# Shaping a nanobody against a DUF3024 protein

The target is a DUF3024 domain-containing protein from Paenibacillus.

Target sequence: MDDFTKKRIQKIMDHYTENAVPEHVKSQMKISYKIRGNHVTLIEERQAFQSDKWVQLPVAQFRMDEKVWKVYWQDSKGKWYYIDDIDPNEDFETQLKIVDEGHNGMFWG

Starting nanobody, numbered sequentially along the chain: QVQLVESGGALVQPGGSLRLSCAASGFNLLIFRKRWYRQAPGKEREWVAGMSPISRVTSYEDSVKGRFTISRDDARNTVYLQMNSLKPEDTAVYYCNVLYDRDYWGQGTQVTVSS

This is the structural model for those sequences.
Amino acid sequence: MDDFTKKRIQKIMDHYTENAVPEHVKSQMKISYKIRGNHVTLIEERQAFQSDKWVQLPVAQFRMDEKVWKVYWQDSKGKWYYIDDIDPNEDFETQLKIVDEGHNGMFWG
Amino acid sequence: QVQLVESGGALVQPGGSLRLSCAASGFNLLIFRKRWYRQAPGKEREWVAGMSPISRVTSYEDSVKGRFTISRDDARNTVYLQMNSLKPEDTAVYYCNVLYDRDYWGQGTQVTVSS
Repeated sequence: MDDFTKKRIQKIMDHYTENAVPEHVKSQMKISYKIRGNHVTLIEERQAFQSDKWVQLPVAQFRMDEKVWKVYWQDSKGKWYYIDDIDPNEDFETQLKIVDEGHNGMFWG
Repeated sequence: QVQLVESGGALVQPGGSLRLSCAASGFNLLIFRKRWYRQAPGKEREWVAGMSPISRVTSYEDSVKGRFTISRDDARNTVYLQMNSLKPEDTAVYYCNVLYDRDYWGQGTQVTVSS
């Protein structure tokens, strides 16, 4: 994606992830993201059981394809699949809201 | 140690209500994905309801939507399932589940809906 779009996505995701977790639990859990090429990956992180190590659990992936954002989910084997009942949309924030709201338990559930 | 203890199961007439509780110890329930499952005799365990970490999102199996409500009480480190308009097909052992690094299960609580 172009630099302007990337900086816009970074601003949206910085705001989203900073506000996703109440202060009193931030030592045990956080929401983060990674951008690689045209892919934006939303990640749930938590401290591993009886460890100072953190485990990363991917939640959703947003992929830009010809100016529209497609939403992907990850199965138990780590493979990403396009979600047929979420229409592609040029507005990234619309797609983020669908994921944030859970889409009938597909995300966060 | 991670422990989940369900309670509140009872015999109730069709149309009645029950509230199930799942008390957690050994971890902060708030930051984990929380779920209720149920298992009727001779059937596989099925997902009923879920609540996201920080409890921003709740979700329900189609047959219980509008009748069941998952909720939590952070002070008691407890998750609840409010069950209204109960039907005979809701008869099952109800299990609390948390996805930590793997699935953790309680012992279950029996709900029986019969006249």

Every structure and every effect on binding here is a computed prediction, not a measurement.

## 1. R33->L/S59->D

Problem: Keep or toss R33->L/S59->D, going by predicted binding?

Solution: Toss; predicted binding worsens sharply. In the starting binder, R33 of CDR1 forms a salt bridge with target E44 and lies against target W108, while S59 of CDR2 grazes target N104 and G105. Leucine cannot form that bridge, and aspartate adds a negative charge. The mutant has no reliable placement on the target, and either swap could be responsible.

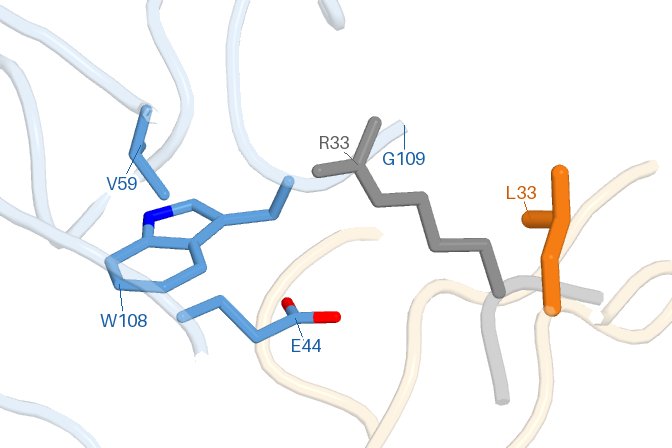
R33->L near target E44, V59, W108 and G109, with the old side chain gray, the new one orange and target residues blue. In every panel, a dashed line is a polar contact in that particular model; a bond that most other predictions lack is treated as absent in the text.

## 2. S59->T/Y100->K

Problem: Is predicted binding worse or better with S59->T/Y100->K?

Solution: Far worse. Binder Y100, in CDR3, rests against target F49, and lysine replaces its aromatic ring with a flexible, charged chain. Threonine adds a methyl group at binder position 59. No dependable complex emerges, so the starting design remains the template, the best so far.

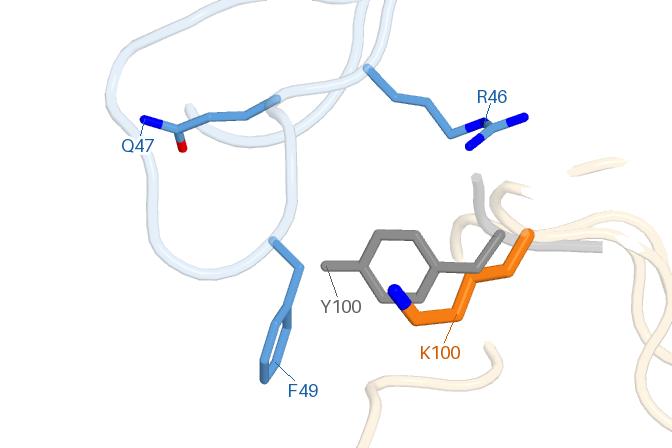
Y100->K beside target R46, Q47 and F49.

## 3. L30->I/Y100->F

Problem: How does L30->I/Y100->F alter the modelled interaction?

Solution: It is diminished. In the binder's CDR1, I30 touches target V25 just as leucine does. Binder F100 lacks tyrosine's hydroxyl but keeps the contact with target F49 and adds a backbone hydrogen bond to target R46. These contacts do not explain the decline, and neither swap is kept.

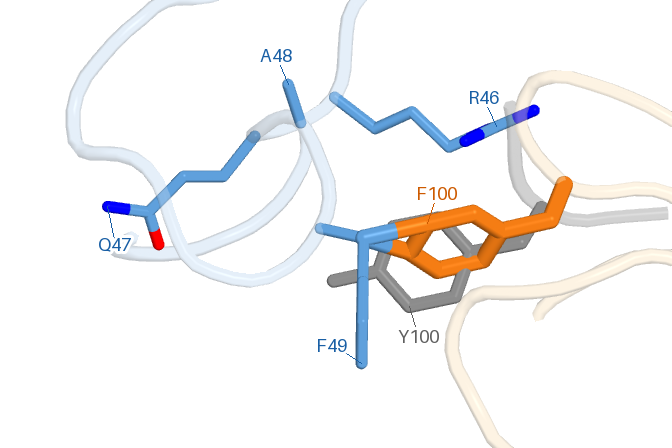
Y100->F beside target R46, Q47, A48 and F49.

## 4. I31->V/I54->L

Problem: What verdict would you give I31->V/I54->L for predicted binding?

Solution: Favourable; predicted binding goes up. In the binder's CDR1, the smaller V31 still meets target V25, Q28 and M29, though its backbone hydrogen bond to R46 goes. In CDR2, L54 retains target P22 and V25 but leaves M29.

Elsewhere, binder L99 reaches target L57, binder Y100 settles against target R46, and binder P53 replaces S52 against target W108. Reshaping these nonpolar side chains may seat the loops better, though neither swap can be credited alone. Both enter the template.

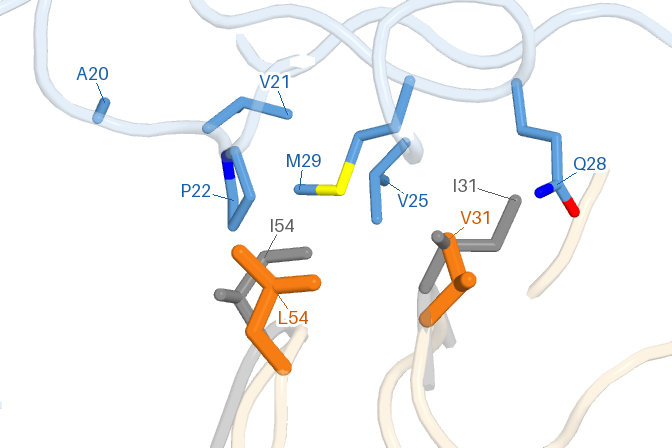
I31->V/I54->L among target A20, V21, P22, V25, Q28 and M29.

## 5. R33->H/Y100->A

Problem: Would R33->H/Y100->A make a stronger or a weaker candidate?

Solution: Much weaker, the prediction suggests. Histidine is shorter than binder R33 and usually neutral, so it is a poor substitute in the salt bridge with target E44. Alanine removes the ring of binder Y100, which in this template lies against target R46 and F49 and hydrogen-bonds to the backbone of Q47. The mutant finds no convincing fit.

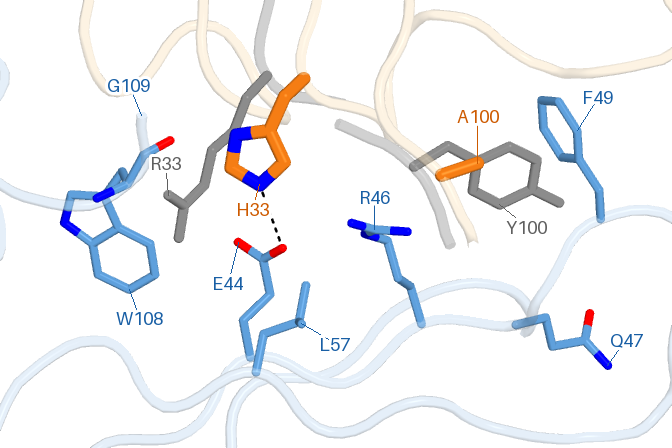
R33->H/Y100->A with target E44, R46, Q47, F49, L57, W108 and G109.

## 6. L99->M

Problem: On predicted binding, is L99->M one to keep or toss?

Solution: Toss; predicted binding worsens. In the binder's CDR3, methionine preserves leucine's contact with target L57 but loses its backbone hydrogen bond to target R46. Binder F32 also leaves R46, and new hydrogen bonds from binder V31 and Y100 apparently do not compensate. Branched leucine may hold this loop more steadily than flexible methionine.

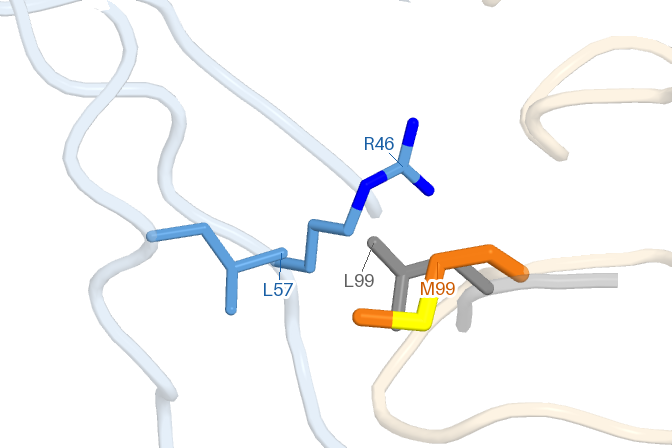
L99->M beside target R46 and L57.

## 7. R33->K/S52->D

Problem: Is binding expected to be worse or better with R33->K/S52->D?

Solution: Far worse. Lysine preserves the positive charge facing target E44 but lacks the flat end of binder R33, which suits a ring like target W108. Aspartate puts a charge at CDR2 position 52, where the binder's serine skims that same ring. The mutant cannot be placed with confidence, and the two effects cannot be separated.

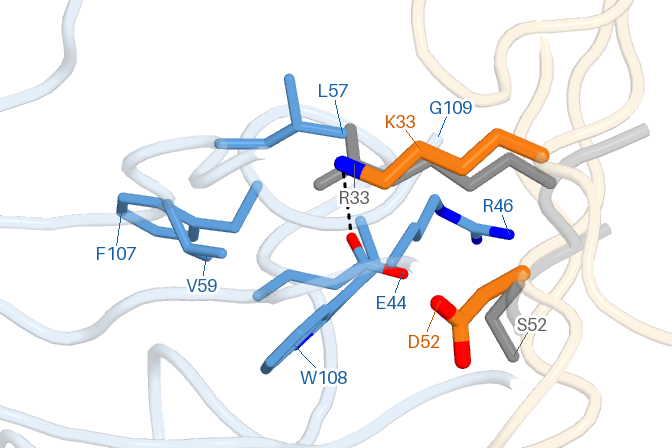
R33->K/S52->D with target E44, R46, L57, V59, F107, W108 and G109.

## 8. S52->N/Y100->I

Problem: What does S52->N/Y100->I do to the predicted interaction?

Solution: It is greatly diminished. Asparagine is neutral but bulkier than binder S52 beside target W108. Isoleucine keeps binder position 100 hydrophobic, yet offers target R46 and F49 no aromatic face. Either change might spoil the fit, and no trustworthy complex is available to show which.

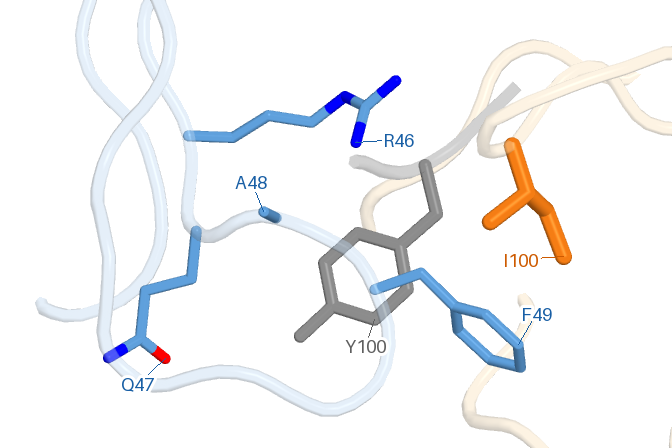
Y100->I beside target R46, Q47, A48 and F49.

## 9. N28->D

Problem: What is your verdict on N28->D for modelled binding?

Solution: Neutral; predicted binding is about flat. Binder N28, in CDR1, only brushes target Q28, and the similarly sized aspartate does the same. So light a contact probably gives the new charge little to help or hurt. The template keeps asparagine.

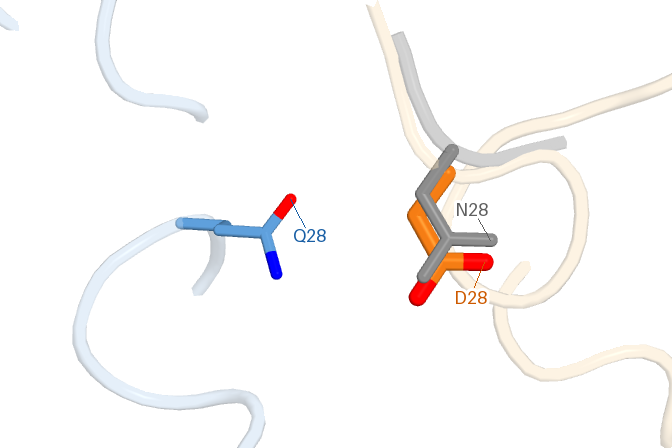
Binder N28->D beside target Q28.

## 10. R33->Y

Problem: Is the R33->Y mutant a stronger or a weaker candidate?

Solution: Neither; it is predicted to be roughly equivalent. Binder Y33 replaces the salt bridge to target E44 with a hydrogen bond and close contact, and still lies against target W108. It also removes a positive charge from near target R46, while neighbouring contacts reshuffle.

The salt bridge therefore seems dispensable, at least when a large, flat side chain can still reach both E44 and W108. With nothing gained, the template keeps R33.

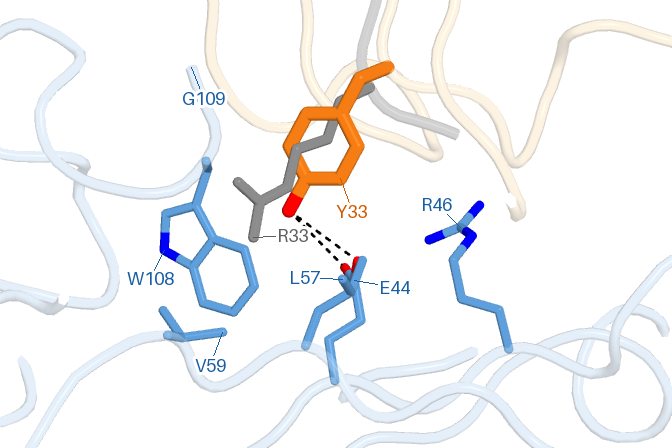
R33->Y among target E44, R46, L57, V59, W108 and G109.

## 11. R33->L/Y100->Q

Problem: Keep or toss R33->L/Y100->Q, as far as computed binding goes?

Solution: Toss; computed binding worsens greatly. Unlike arginine or tyrosine, leucine at binder position 33 offers target E44 no polar partner. Glutamine at binder position 100 can hydrogen-bond but has no ring for target R46 and F49. The model gives no credible arrangement, and the blame could lie with either swap.

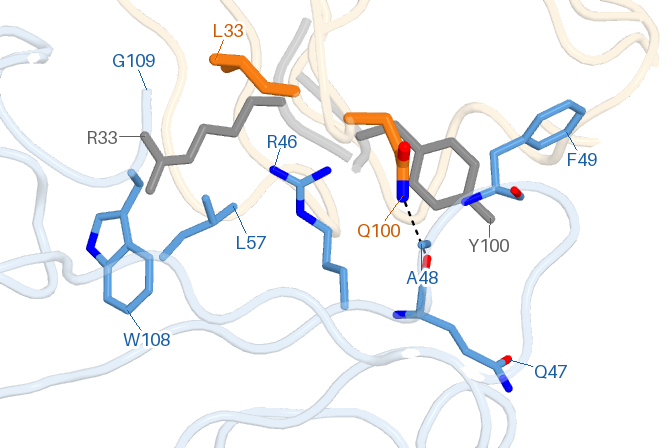
R33->L/Y100->Q with target R46, Q47, A48, F49, L57, W108 and G109.

## 12. S59->I/Y104->F

Problem: Does S59->I/Y104->F make predicted binding worse or better?

Solution: Far worse. Binder S59 sits against target N104 in this template, and isoleucine brings a larger, nonpolar group to that polar loop. Binder Y104, in CDR3, only grazes target F49 and loses just its hydroxyl. The mutant has no reliable placement. Position 59 is the likelier cause, though this pair cannot establish it.

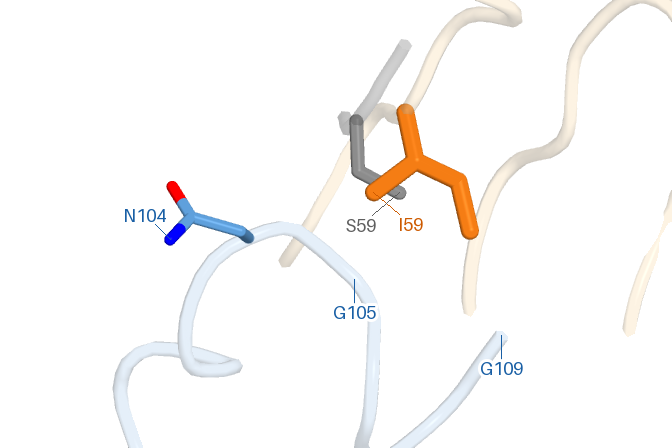
S59->I beside target N104, G105 and G109.

## 13. S59->R

Problem: How does S59->R change the computed interaction?

Solution: It is greatly diminished. A long, charged side chain replaces the binder's small serine against target N104, and this swap alone leaves no dependable complex. The spot may have little spare room or may need serine's particular geometry. Either would fit the poor results of the mutants carrying aspartate, threonine or isoleucine here.

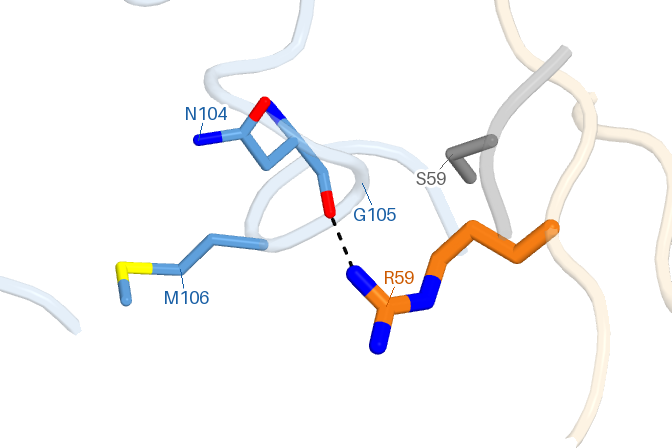
S59->R beside target N104, G105 and M106.

## 14. L30->Y/R56->K

Problem: What verdict does L30->Y/R56->K earn for predicted binding?

Solution: Favourable; predicted binding rises. Binder L30 has no lasting target contact in this template, whereas the larger tyrosine lightly reaches target P22, H24 and V25. In CDR2, binder K56 preserves arginine's salt bridge with target D100.

Binder R33 and Y100 also gain hydrogen bonds to the target backbone, at G109 and F49 respectively. The benefit may come from this wider adjustment, and neither swap is isolated. Both join the template.

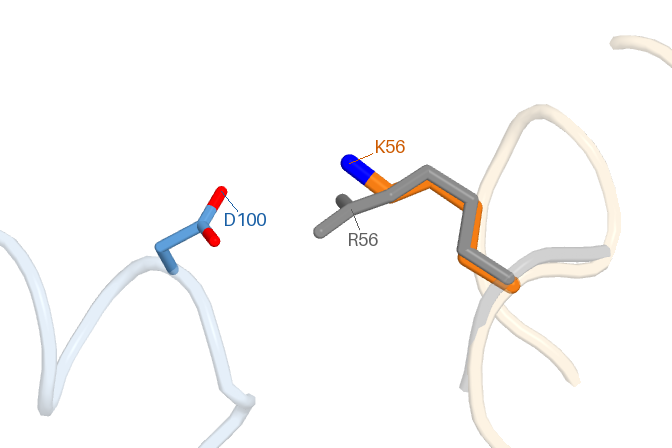
R56->K beside target D100.

## 15. S59->V/L99->R

Problem: Would you expect a stronger or a weaker candidate from S59->V/L99->R?

Solution: Much weaker, by prediction. Valine puts a branched, nonpolar group where binder S59 meets target N104. Arginine puts a charge where binder L99 meets the hydrophobic target L57. Both are plausible mismatches, and the mutant finds no convincing position on the target.

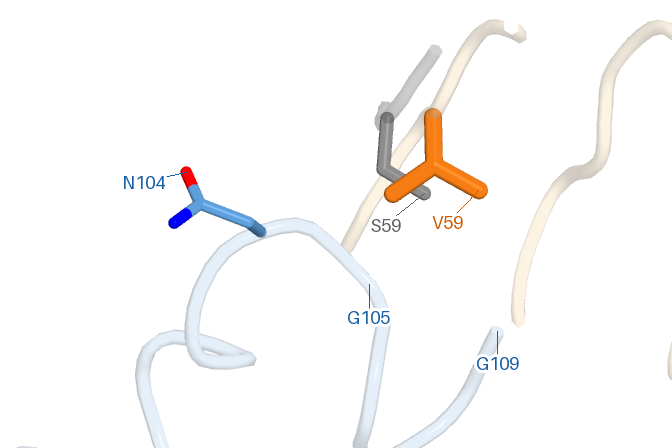
S59->V beside target N104, G105 and G109.

## 16. R35->N/S59->K

Problem: Judged on predicted binding, do we keep or toss R35->N/S59->K?

Solution: Toss; predicted binding falls steeply. Binder R35, in CDR1, touches target G109 and hydrogen-bonds to its backbone, a reach that asparagine may lack. Lysine again lengthens binder position 59 beside target N104. No reliable complex forms in the model, but since S59->R alone has that effect, this says little about R35.

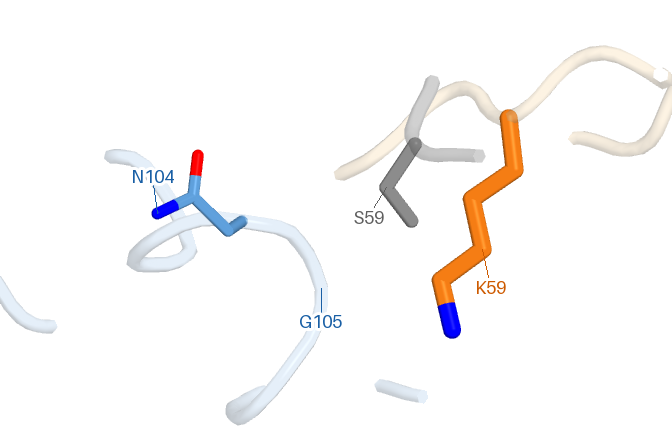
S59->K beside target N104 and G105.

## 17. L99->D/Y100->G

Problem: Is modelled binding worse or better with L99->D/Y100->G?

Solution: Worse. Binder D99 gives up target L57 and only skims target R46. Binder G100 keeps the backbone hydrogen bond to R46 but loses tyrosine's other contacts with target R46, Q47 and F49. New contacts from binder V2, N28 and Y30 apparently fall short, so the template stands.

The mutant does still dock without a ring at position 100, so ring loss alone may not explain the earlier, larger declines.

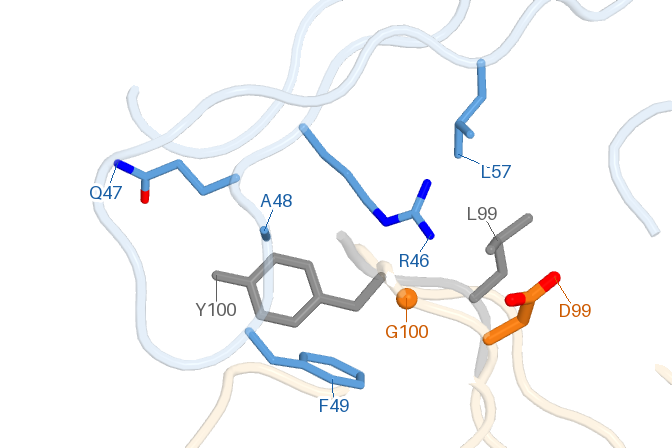
L99->D/Y100->G with target R46, Q47, A48, F49 and L57.

## 18. F32->A

Problem: How does F32->A alter the predicted interaction?

Solution: It is enhanced. In the binder's CDR1, F32 presses against target R46, which alanine scarcely reaches. Yet binder V31 regains its backbone hydrogen bond to R46, binder N28 hydrogen-bonds to target Q28, and binder Y30 settles onto target V25. Meanwhile binder L54 leaves V25 and binder Y100 leaves target F49.

Removing the bulky ring may let CDR1 sit more snugly. A32 enters the template.

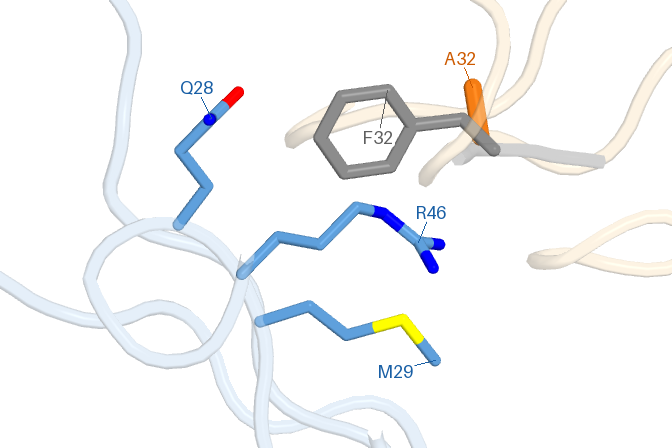
F32->A near target Q28, M29 and R46.

## 19. A32->E

Problem: What verdict would you give A32->E for computed binding?

Solution: Unfavourable; computed binding goes down. Binder E32 does form a salt bridge with target R46, and binder F27 and Y100 gain contact with target F49. However, binder N28 and V31 lose their hold on target Q28, and binder Y30 leaves target V25. Like phenylalanine, glutamate may engage R46 at the expense of the rest of CDR1. The template keeps alanine.

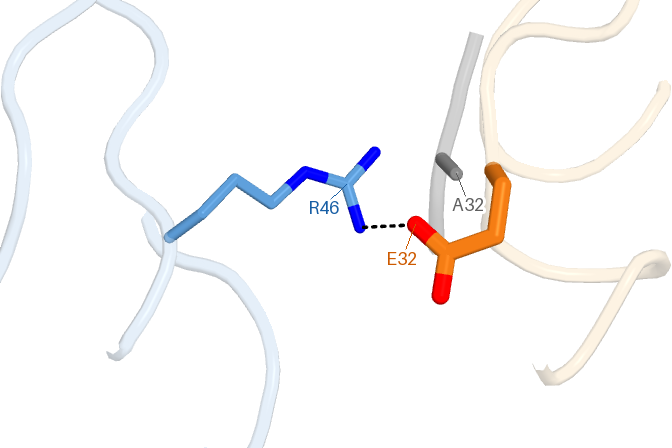
A32->E beside target R46.

## What this target wants

The best design carries L30->Y/I31->V/F32->A/I54->L/R56->K. It is predicted to bind far better than the start, with a confidently modelled interface.

Final sequence: QVQLVESGGALVQPGGSLRLSCAASGFNLYVARKRWYRQAPGKEREWVAGMSPLSKVTSYEDSVKGRFTISRDDARNTVYLQMNSLKPEDTAVYYCNVLYDRDYWGQGTQVTVSS

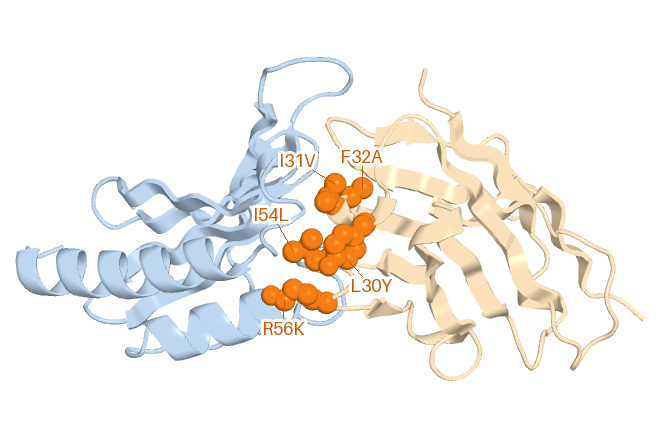
The whole final complex, with the target pale blue, the binder pale orange and side chains that differ from the start as orange spheres.

The predictions favor hydrophobic cover for the target patch of V21, P22, V25 and M29, supplied by binder Y30, V31, P53 and L54. They also favor a small residue at binder position 32, which seems to help CDR1 seat while binder V31, L99 and Y100 make backbone hydrogen bonds to target R46. In CDR3, leucine at 99 suits target L57, and tyrosine remains the best-supported choice at 100, although it is only ever changed alongside another swap.

Binder position 33 appears to need a long, flat side chain with a polar tip, arginine or tyrosine, spanning target E44 and W108. The best design also keeps binder R35 against target G109, a positive charge at binder 56 for target D100, and small serines at binder 52 and 59 against target W108 and N104.

Above all, the predictions argue against replacing binder S59: every mutant that does so fares far worse, though only arginine is tested alone. They also discourage methionine at 99 and either phenylalanine or glutamate at 32, where even a new salt bridge comes with weaker predicted binding.